The target is a DUF3088 family protein from Alphaproteobacteria.

Target sequence: MKDQLFILAAPFPDGGFDWYCNDCATLEGAMLVNPHWVDKIDVRRVAFPRPRQEIVDLVGPDWQGCPMLVMDKDRAPGDAIIVGDYAILQDVRAIGRALTSRHGGAGPHP

Starting minibinder: GLEKYTGVFKKEKLSFDEALEKVSKTFGSLYDPELPKMILEAFFSNEEEIEFDGRTVNVKDALKVAFSSSDDEDVEIVNEGDKLEVIYYRRK

Every structure and outcome here is a computed prediction, not a measurement.

The predicted effect of F27Y/Y31F/L35K/R55E on target engagement is a large reduction from the starting design. All four original binder residues lie against target Phe17, and Phe27 also meets target Trp19. The variant cannot be placed reliably, so its contacts are unknown. I suspect the new charges at 35 and 55, beside an aromatic ring, more than the conservative swaps at 27 and 31, but this design cannot separate them.

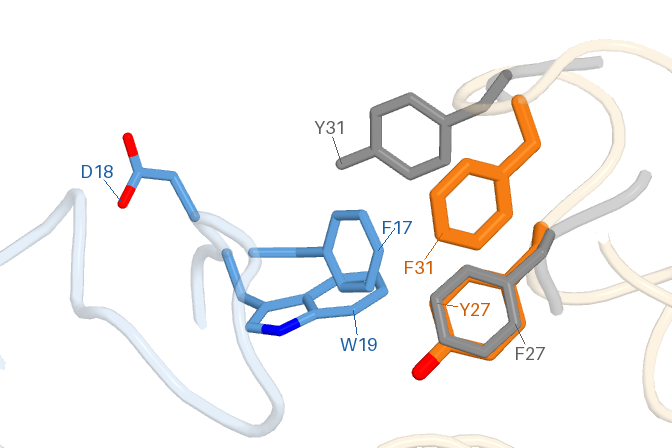
F27Y and Y31F beside target Phe17, Asp18 and Trp19, with old side chains gray, new ones orange and target residues blue. Dashes in these pictures mark polar contacts in a single prediction; the discussion ignores those that don't recur across predictions.

F27Y/L35R/V65F/R91Q gives a much worse predicted binder, again with no dependable placement. Binder Leu35 once more trades a hydrocarbon side chain beside target Phe17 for a charged one. Binder Val65 fits against target Asp14 and Trp19, where phenylalanine may be too large. Any benefit of removing the binder's Arg91 charge from beside target Arg50 is hidden.

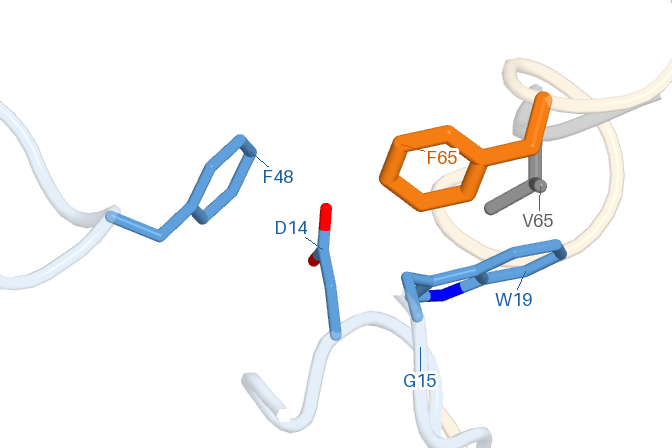
V65F among target Asp14, Gly15, Trp19 and Phe48.

In terms of predicted binding, F27L/L30R/D61T/D71N is a long step backward, and the new contacts are unresolved. Binder Asp71 starts with salt bridges to target Arg50 and Arg52, which neutral asparagine cannot make. The binder also gives up its ring at 27 and gains a charge where Leu30 covers target Trp19. Either could matter more than changing Asp61, which only grazes target Gly15.

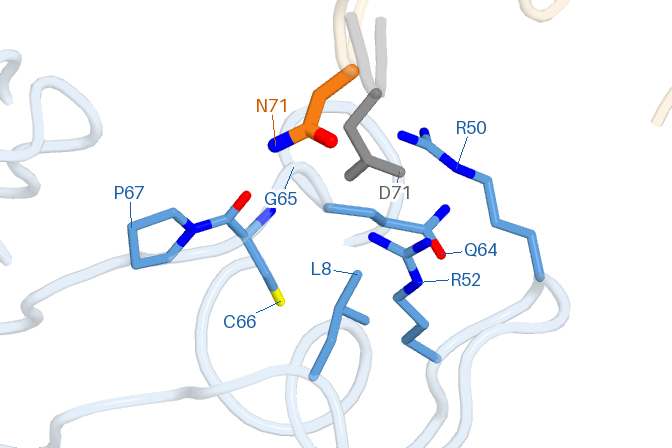
D71N, superimposed on the earlier pose, near target Arg50, Arg52 and Cys66.

Checked in silico, F27K/L30V/Y31E/R91V looks like a severe downgrade. Binder Phe27, Leu30 and Tyr31 together cover target Phe17 and Trp19. With no trustworthy complex for the variant, I can only infer that charged replacements for the aromatics, plus a shorter residue at 30, spoil that nonpolar cover. The starting design remains the running best.

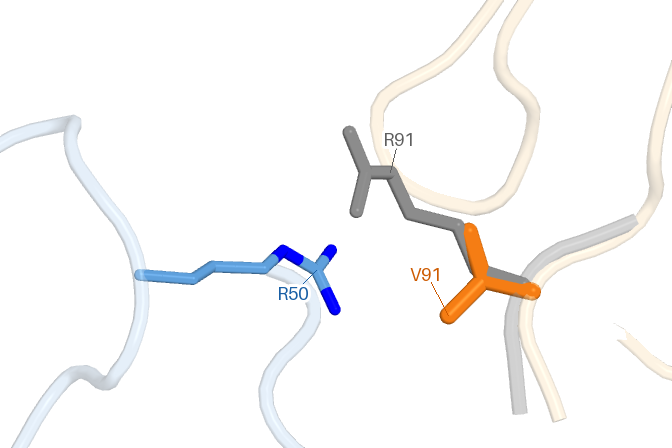
R91V, superimposed on the earlier pose, beside target Arg50.

Taken as a set, S29Q/D32K/D72N/K92N appears to favor binding in the prediction, and all four mutations are carried forward. Binder Asp72 and Lys92 only brush target Arg50 and Asp62, respectively. Asn72 now hydrogen-bonds to target Gln90, while Asn92 bonds through its backbone to target Arg50, bonds to the backbone of target Pro61 and rests against Asp62. Short amides, able to donate and accept hydrogen bonds, seem suited to these target loops. Binder positions 29 and 32 make no lasting contact before or after, though an indirect contribution is possible.

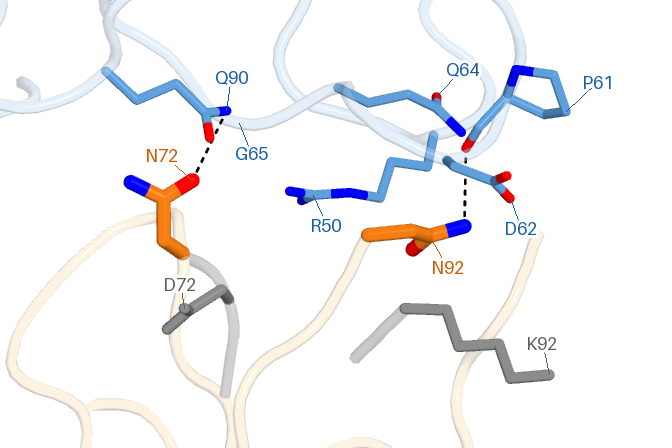
K92N and D72N with target Arg50, Pro61, Asp62 and Gln90.

The V65N/D71L variant shows far poorer predicted binding than this new running best, and no reliable binding mode. Leucine cannot reproduce the salt bridges of binder Asp71 or its side-chain hydrogen bond to the backbone of target Cys66. Asparagine puts a polar group where binder Val65 meets target Trp19. Either mismatch could explain the loss.

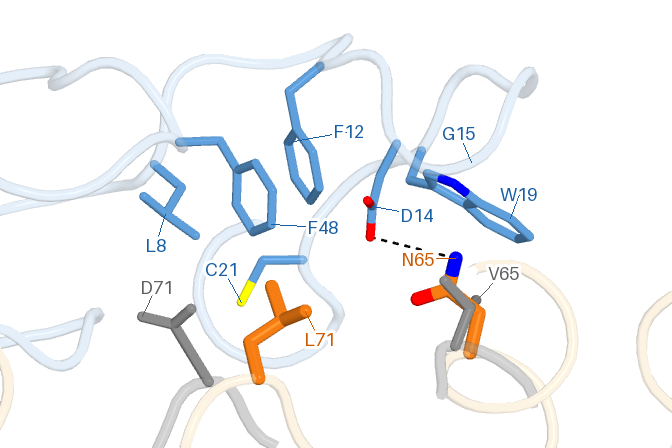
D71L and V65N with target Leu8, Asp14, Trp19 and Phe48.

With F27L/R55M/A62M/N72D, computed target engagement is sharply reduced, and the pose is uncertain. Binder Arg55 hydrogen-bonds to the backbone of target Gly16 while lying against Phe17; methionine could mimic only the packing. The design also removes the ring at 27, adds bulk near target Gly15 and reverts the Asn72 that engages target Gln90, so the blame cannot be assigned.

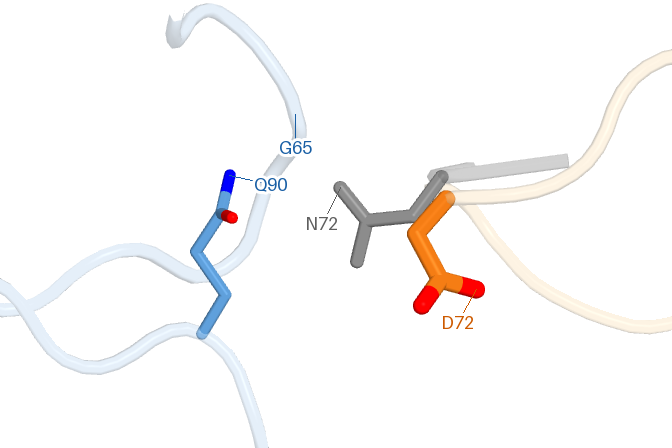
N72D, superimposed on the earlier pose, near target Gly65 and Gln90.

F27Y/I39L gives a better predicted binder and becomes the running best. Binder Tyr27 keeps phenylalanine's contacts with target Phe17 and Trp19, which suggests that the earlier losses involving F27Y came from its companions. Position 39 stays off the interface. Elsewhere, the backbone of binder Asn92 exchanges its hydrogen bond to target Arg50 for one to the Gln64 backbone. These contacts do not clearly explain the gain or show which mutation supplies it.

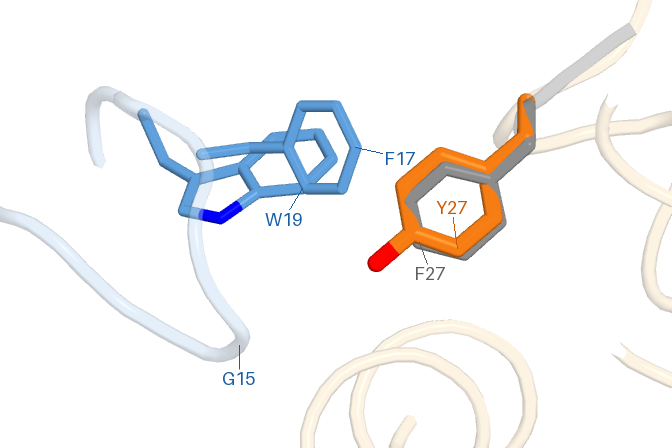
F27Y beside target Gly15, Phe17 and Trp19.

For modelled binding, T26F/V57M/A62Y/N92S is a major step backward, leaving no credible pose. Binder Thr26 touches target Trp19, Val57 touches target Phe17, and Ala62 skims target Gly15 and Phe17. Enlarging all three probably crowds the space these target residues occupy. Serine at 92 retains a backbone for hydrogen bonding but may not reach target Pro61 as asparagine does.

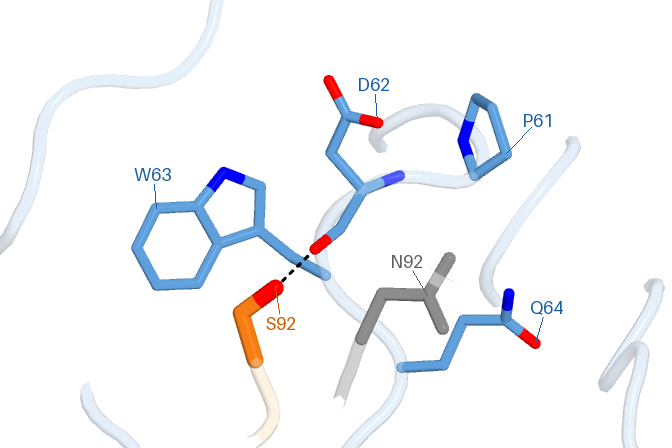
N92S alongside target Pro61, Asp62, Trp63 and Gln64.

By computation, D61Y/A62V looks like a large downgrade. Both binder positions initially make only glancing contact. Tyr61 now hydrogen-bonds to target Asp14 and lies against Asp14 and Gly15, and Val62 also meets Gly15. However, binder Leu30 loses target Trp19, and binder Phe52 and Val57 lose target Phe17. My reading is that the extra bulk on the third helix gains peripheral contacts at the cost of more valuable packing around the rings.

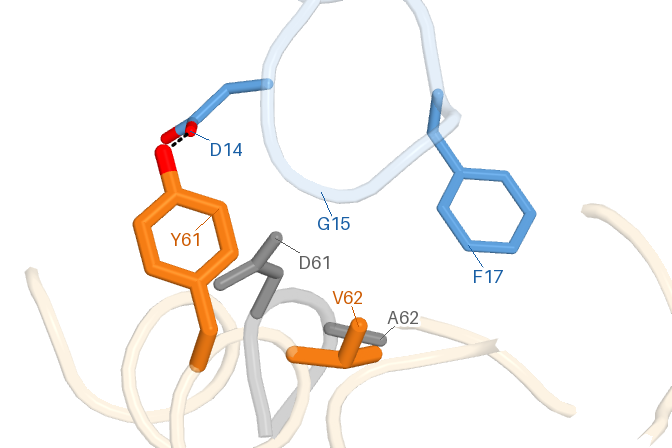
D61Y and A62V near target Asp14, Gly15 and Phe17.

Taken on its own, the pair E3K/R91I appears binding-neutral in the prediction and is not kept. Binder Ile91 preserves the contact with target Arg50 without arginine's like charge, while Lys3, at a previously uninvolved position, brings a positive charge just within reach of it. These effects might cancel. New contacts elsewhere, including a salt bridge from binder Lys4 to target Asp62, bring no net benefit.

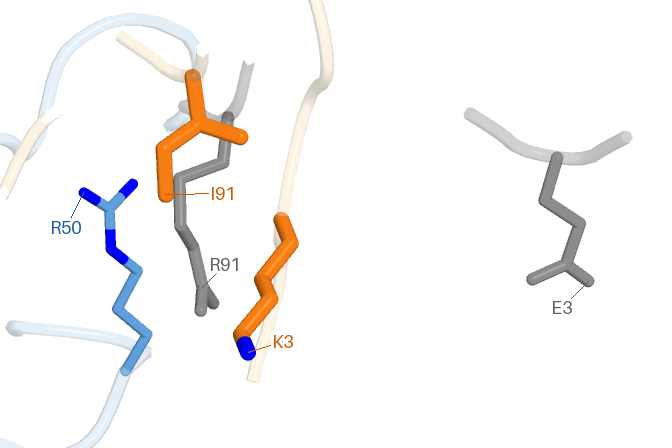
R91I and E3K around target Arg50.

The L30M/K37E/S69L/R91I variant shows better predicted binding, and all four mutations join the running best. Binder Met30 takes over leucine's contact with target Trp19, and its flexible, sulfur-containing chain may fit the indole better. Ile91 again lies against target Arg50 without repulsion, though it brought no gain alongside E3K. Positions 37 and 69 have no persistent target contact in either form. No single mutation can take the credit.

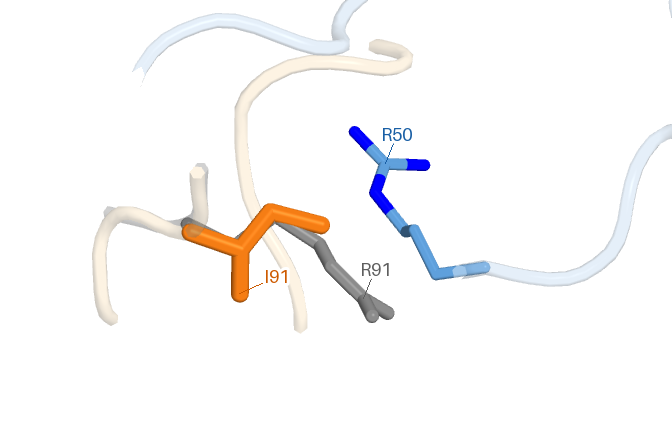
R91I next to target Arg50.

Y31G/I87E leaves predicted target engagement comparable to the running best and is not adopted. Glycine loses the contact of binder Tyr31 with target Phe17, but neighboring binder Lys32 now lies against that ring, perhaps compensating with its aliphatic stretch. Position 87 remains out of contact. The ring at 31 therefore seems dispensable in this background.

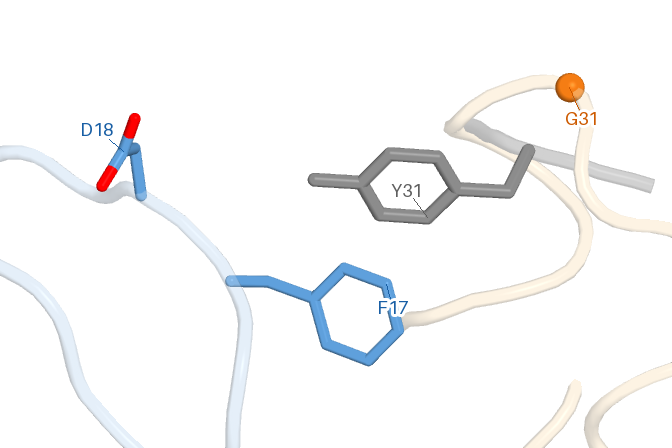
Y31G beside target Phe17 and Asp18.

Y31H/V57W/D61N/V65A yields a much worse binder in the model. Binder His31 loses target Phe17, Trp57 extends from Phe17 onto Gly16, and Ala65 keeps target Trp19 but loses Asp14. Asn61 still only skims target Gly15, and binder Asn72 loses its bond to target Gln90. Since glycine is tolerated at 31, that missing contact is an unlikely sole cause; a poorer fit from resizing the valines is more plausible.

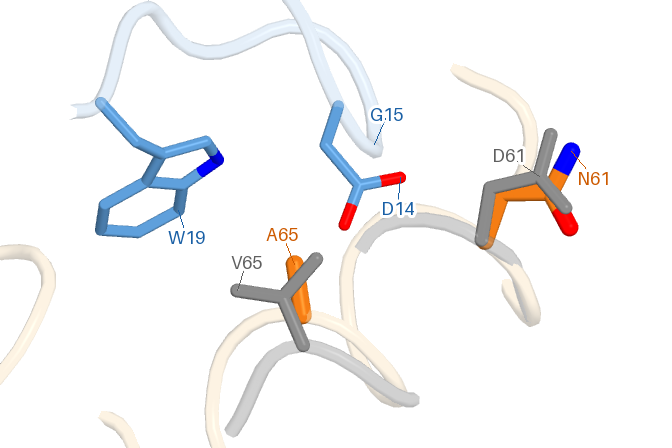
V65A and D61N near target Asp14, Gly15 and Trp19.

In terms of expected binding, Y27L/R55H/D71W/N92F falls far behind the running best, with no reliable complex to inspect. Large aromatics replace binder Asp71 and Asn92, both of which engage target Arg50 in the running best, so lost charge pairing and crowding are likely. Around target Phe17, the binder also sacrifices the Tyr27 ring and the long reach of Arg55.

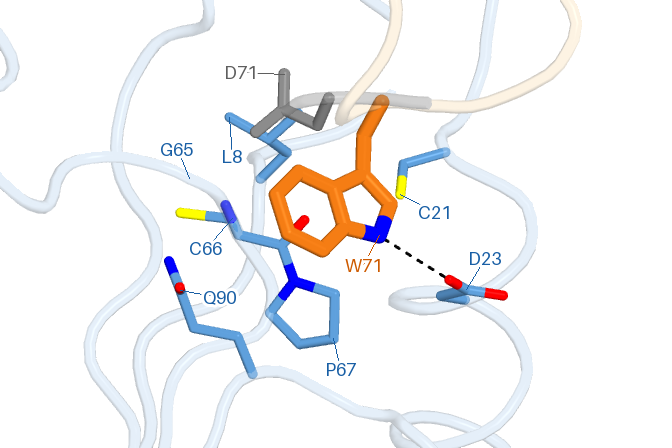
D71W among target Leu8, Gly65, Cys66, Pro67 and Gln90.

Evaluated in silico, Y27R/Y31H/D61G/D71M looks like a steep downgrade, and its position on the target is undetermined. Binder Met71 has no charge to offer target Arg50 and Arg52, while Arg27 introduces one where tyrosine meets the target's rings. Glycine at 61 may also loosen the binder's third helix.

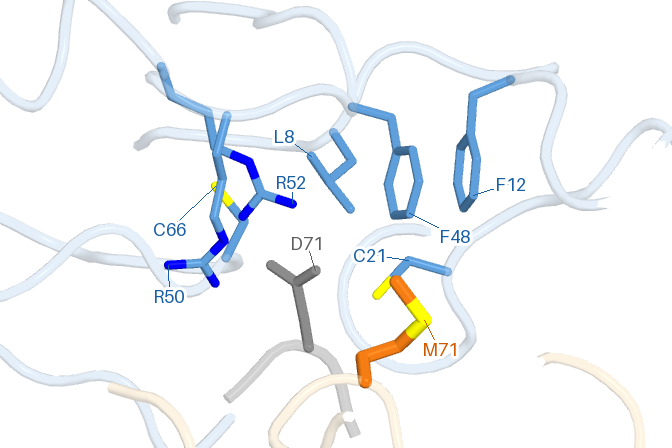
D71M surrounded by target Leu8, Phe48, Arg50, Arg52 and Cys66.

Taken together, L35S/F52W/R55V/I91L appears strongly to disfavor binding in the prediction, and the running best stands. Binder Leu35, Phe52 and Arg55 all border target Phe17. The new arrangement is too uncertain to read, but shrinking parts of that pocket while enlarging another probably ruins its shape, and a valine side chain cannot hydrogen-bond to target Gly16. I91L looks milder, though it is not tested alone.

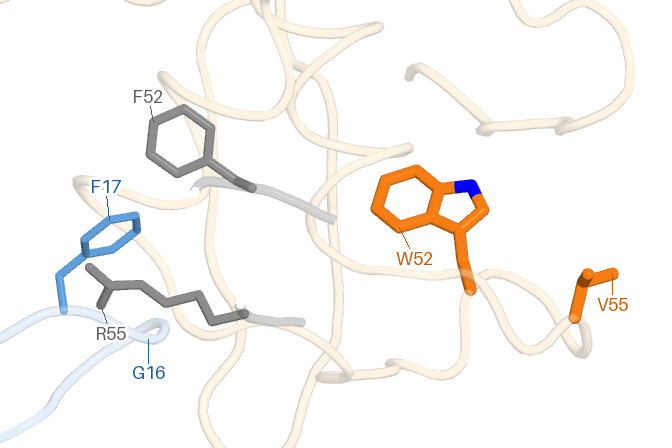
R55V and F52W, superimposed on the earlier pose, near target Gly16 and Phe17.

The best design overall carries F27Y/S29Q/L30M/D32K/K37E/I39L/S69L/D72N/R91I/K92N. It is predicted to bind far better than the start, with a confidently modelled interface.

Final sequence: GLEKYTGVFKKEKLSFDEALEKVSKTYGQMYKPELPEMLLEAFFSNEEEIEFDGRTVNVKDALKVAFSLSDNEDVEIVNEGDKLEVIYYRIN

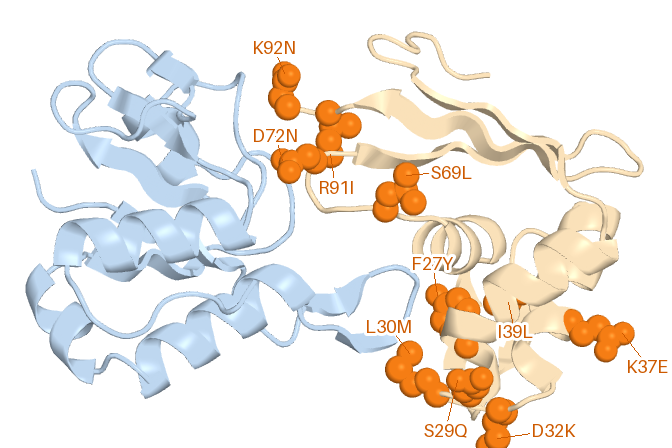
The final complex, with the target pale blue, the binder pale orange and side chains that differ from the start as orange spheres.

The predictions favor a close-fitting, largely nonpolar cradle for target Phe17 and Trp19. An aromatic at binder position 27, tyrosine in the best design, spans both rings. Binder Leu35, Phe52, Val57 and Arg55 surround Phe17, with the arginine also bonding to the backbone of target Gly16; Tyr31 joins them but seems replaceable. Binder Thr26, Met30 and Val65 cover Trp19.

At the target's loops, they favor binder Asp71 paired with target Arg50 and Arg52 and bonded to the Cys66 backbone. Every design replacing it fares far worse, although always with other mutations present. Nearby, uncharged binder residues do well: Asn72 toward target Gln90, Ile91 against target Arg50, and Asn92 beside target Asp62.

The designs they disfavor put charges at binder positions 27 or 35, remove Arg55 or Asp71, resize Val57 or Val65, or add bulk at 61 and 62. Extra contacts at the edge appear to be a poor trade if they loosen the packing around target Phe17 and Trp19.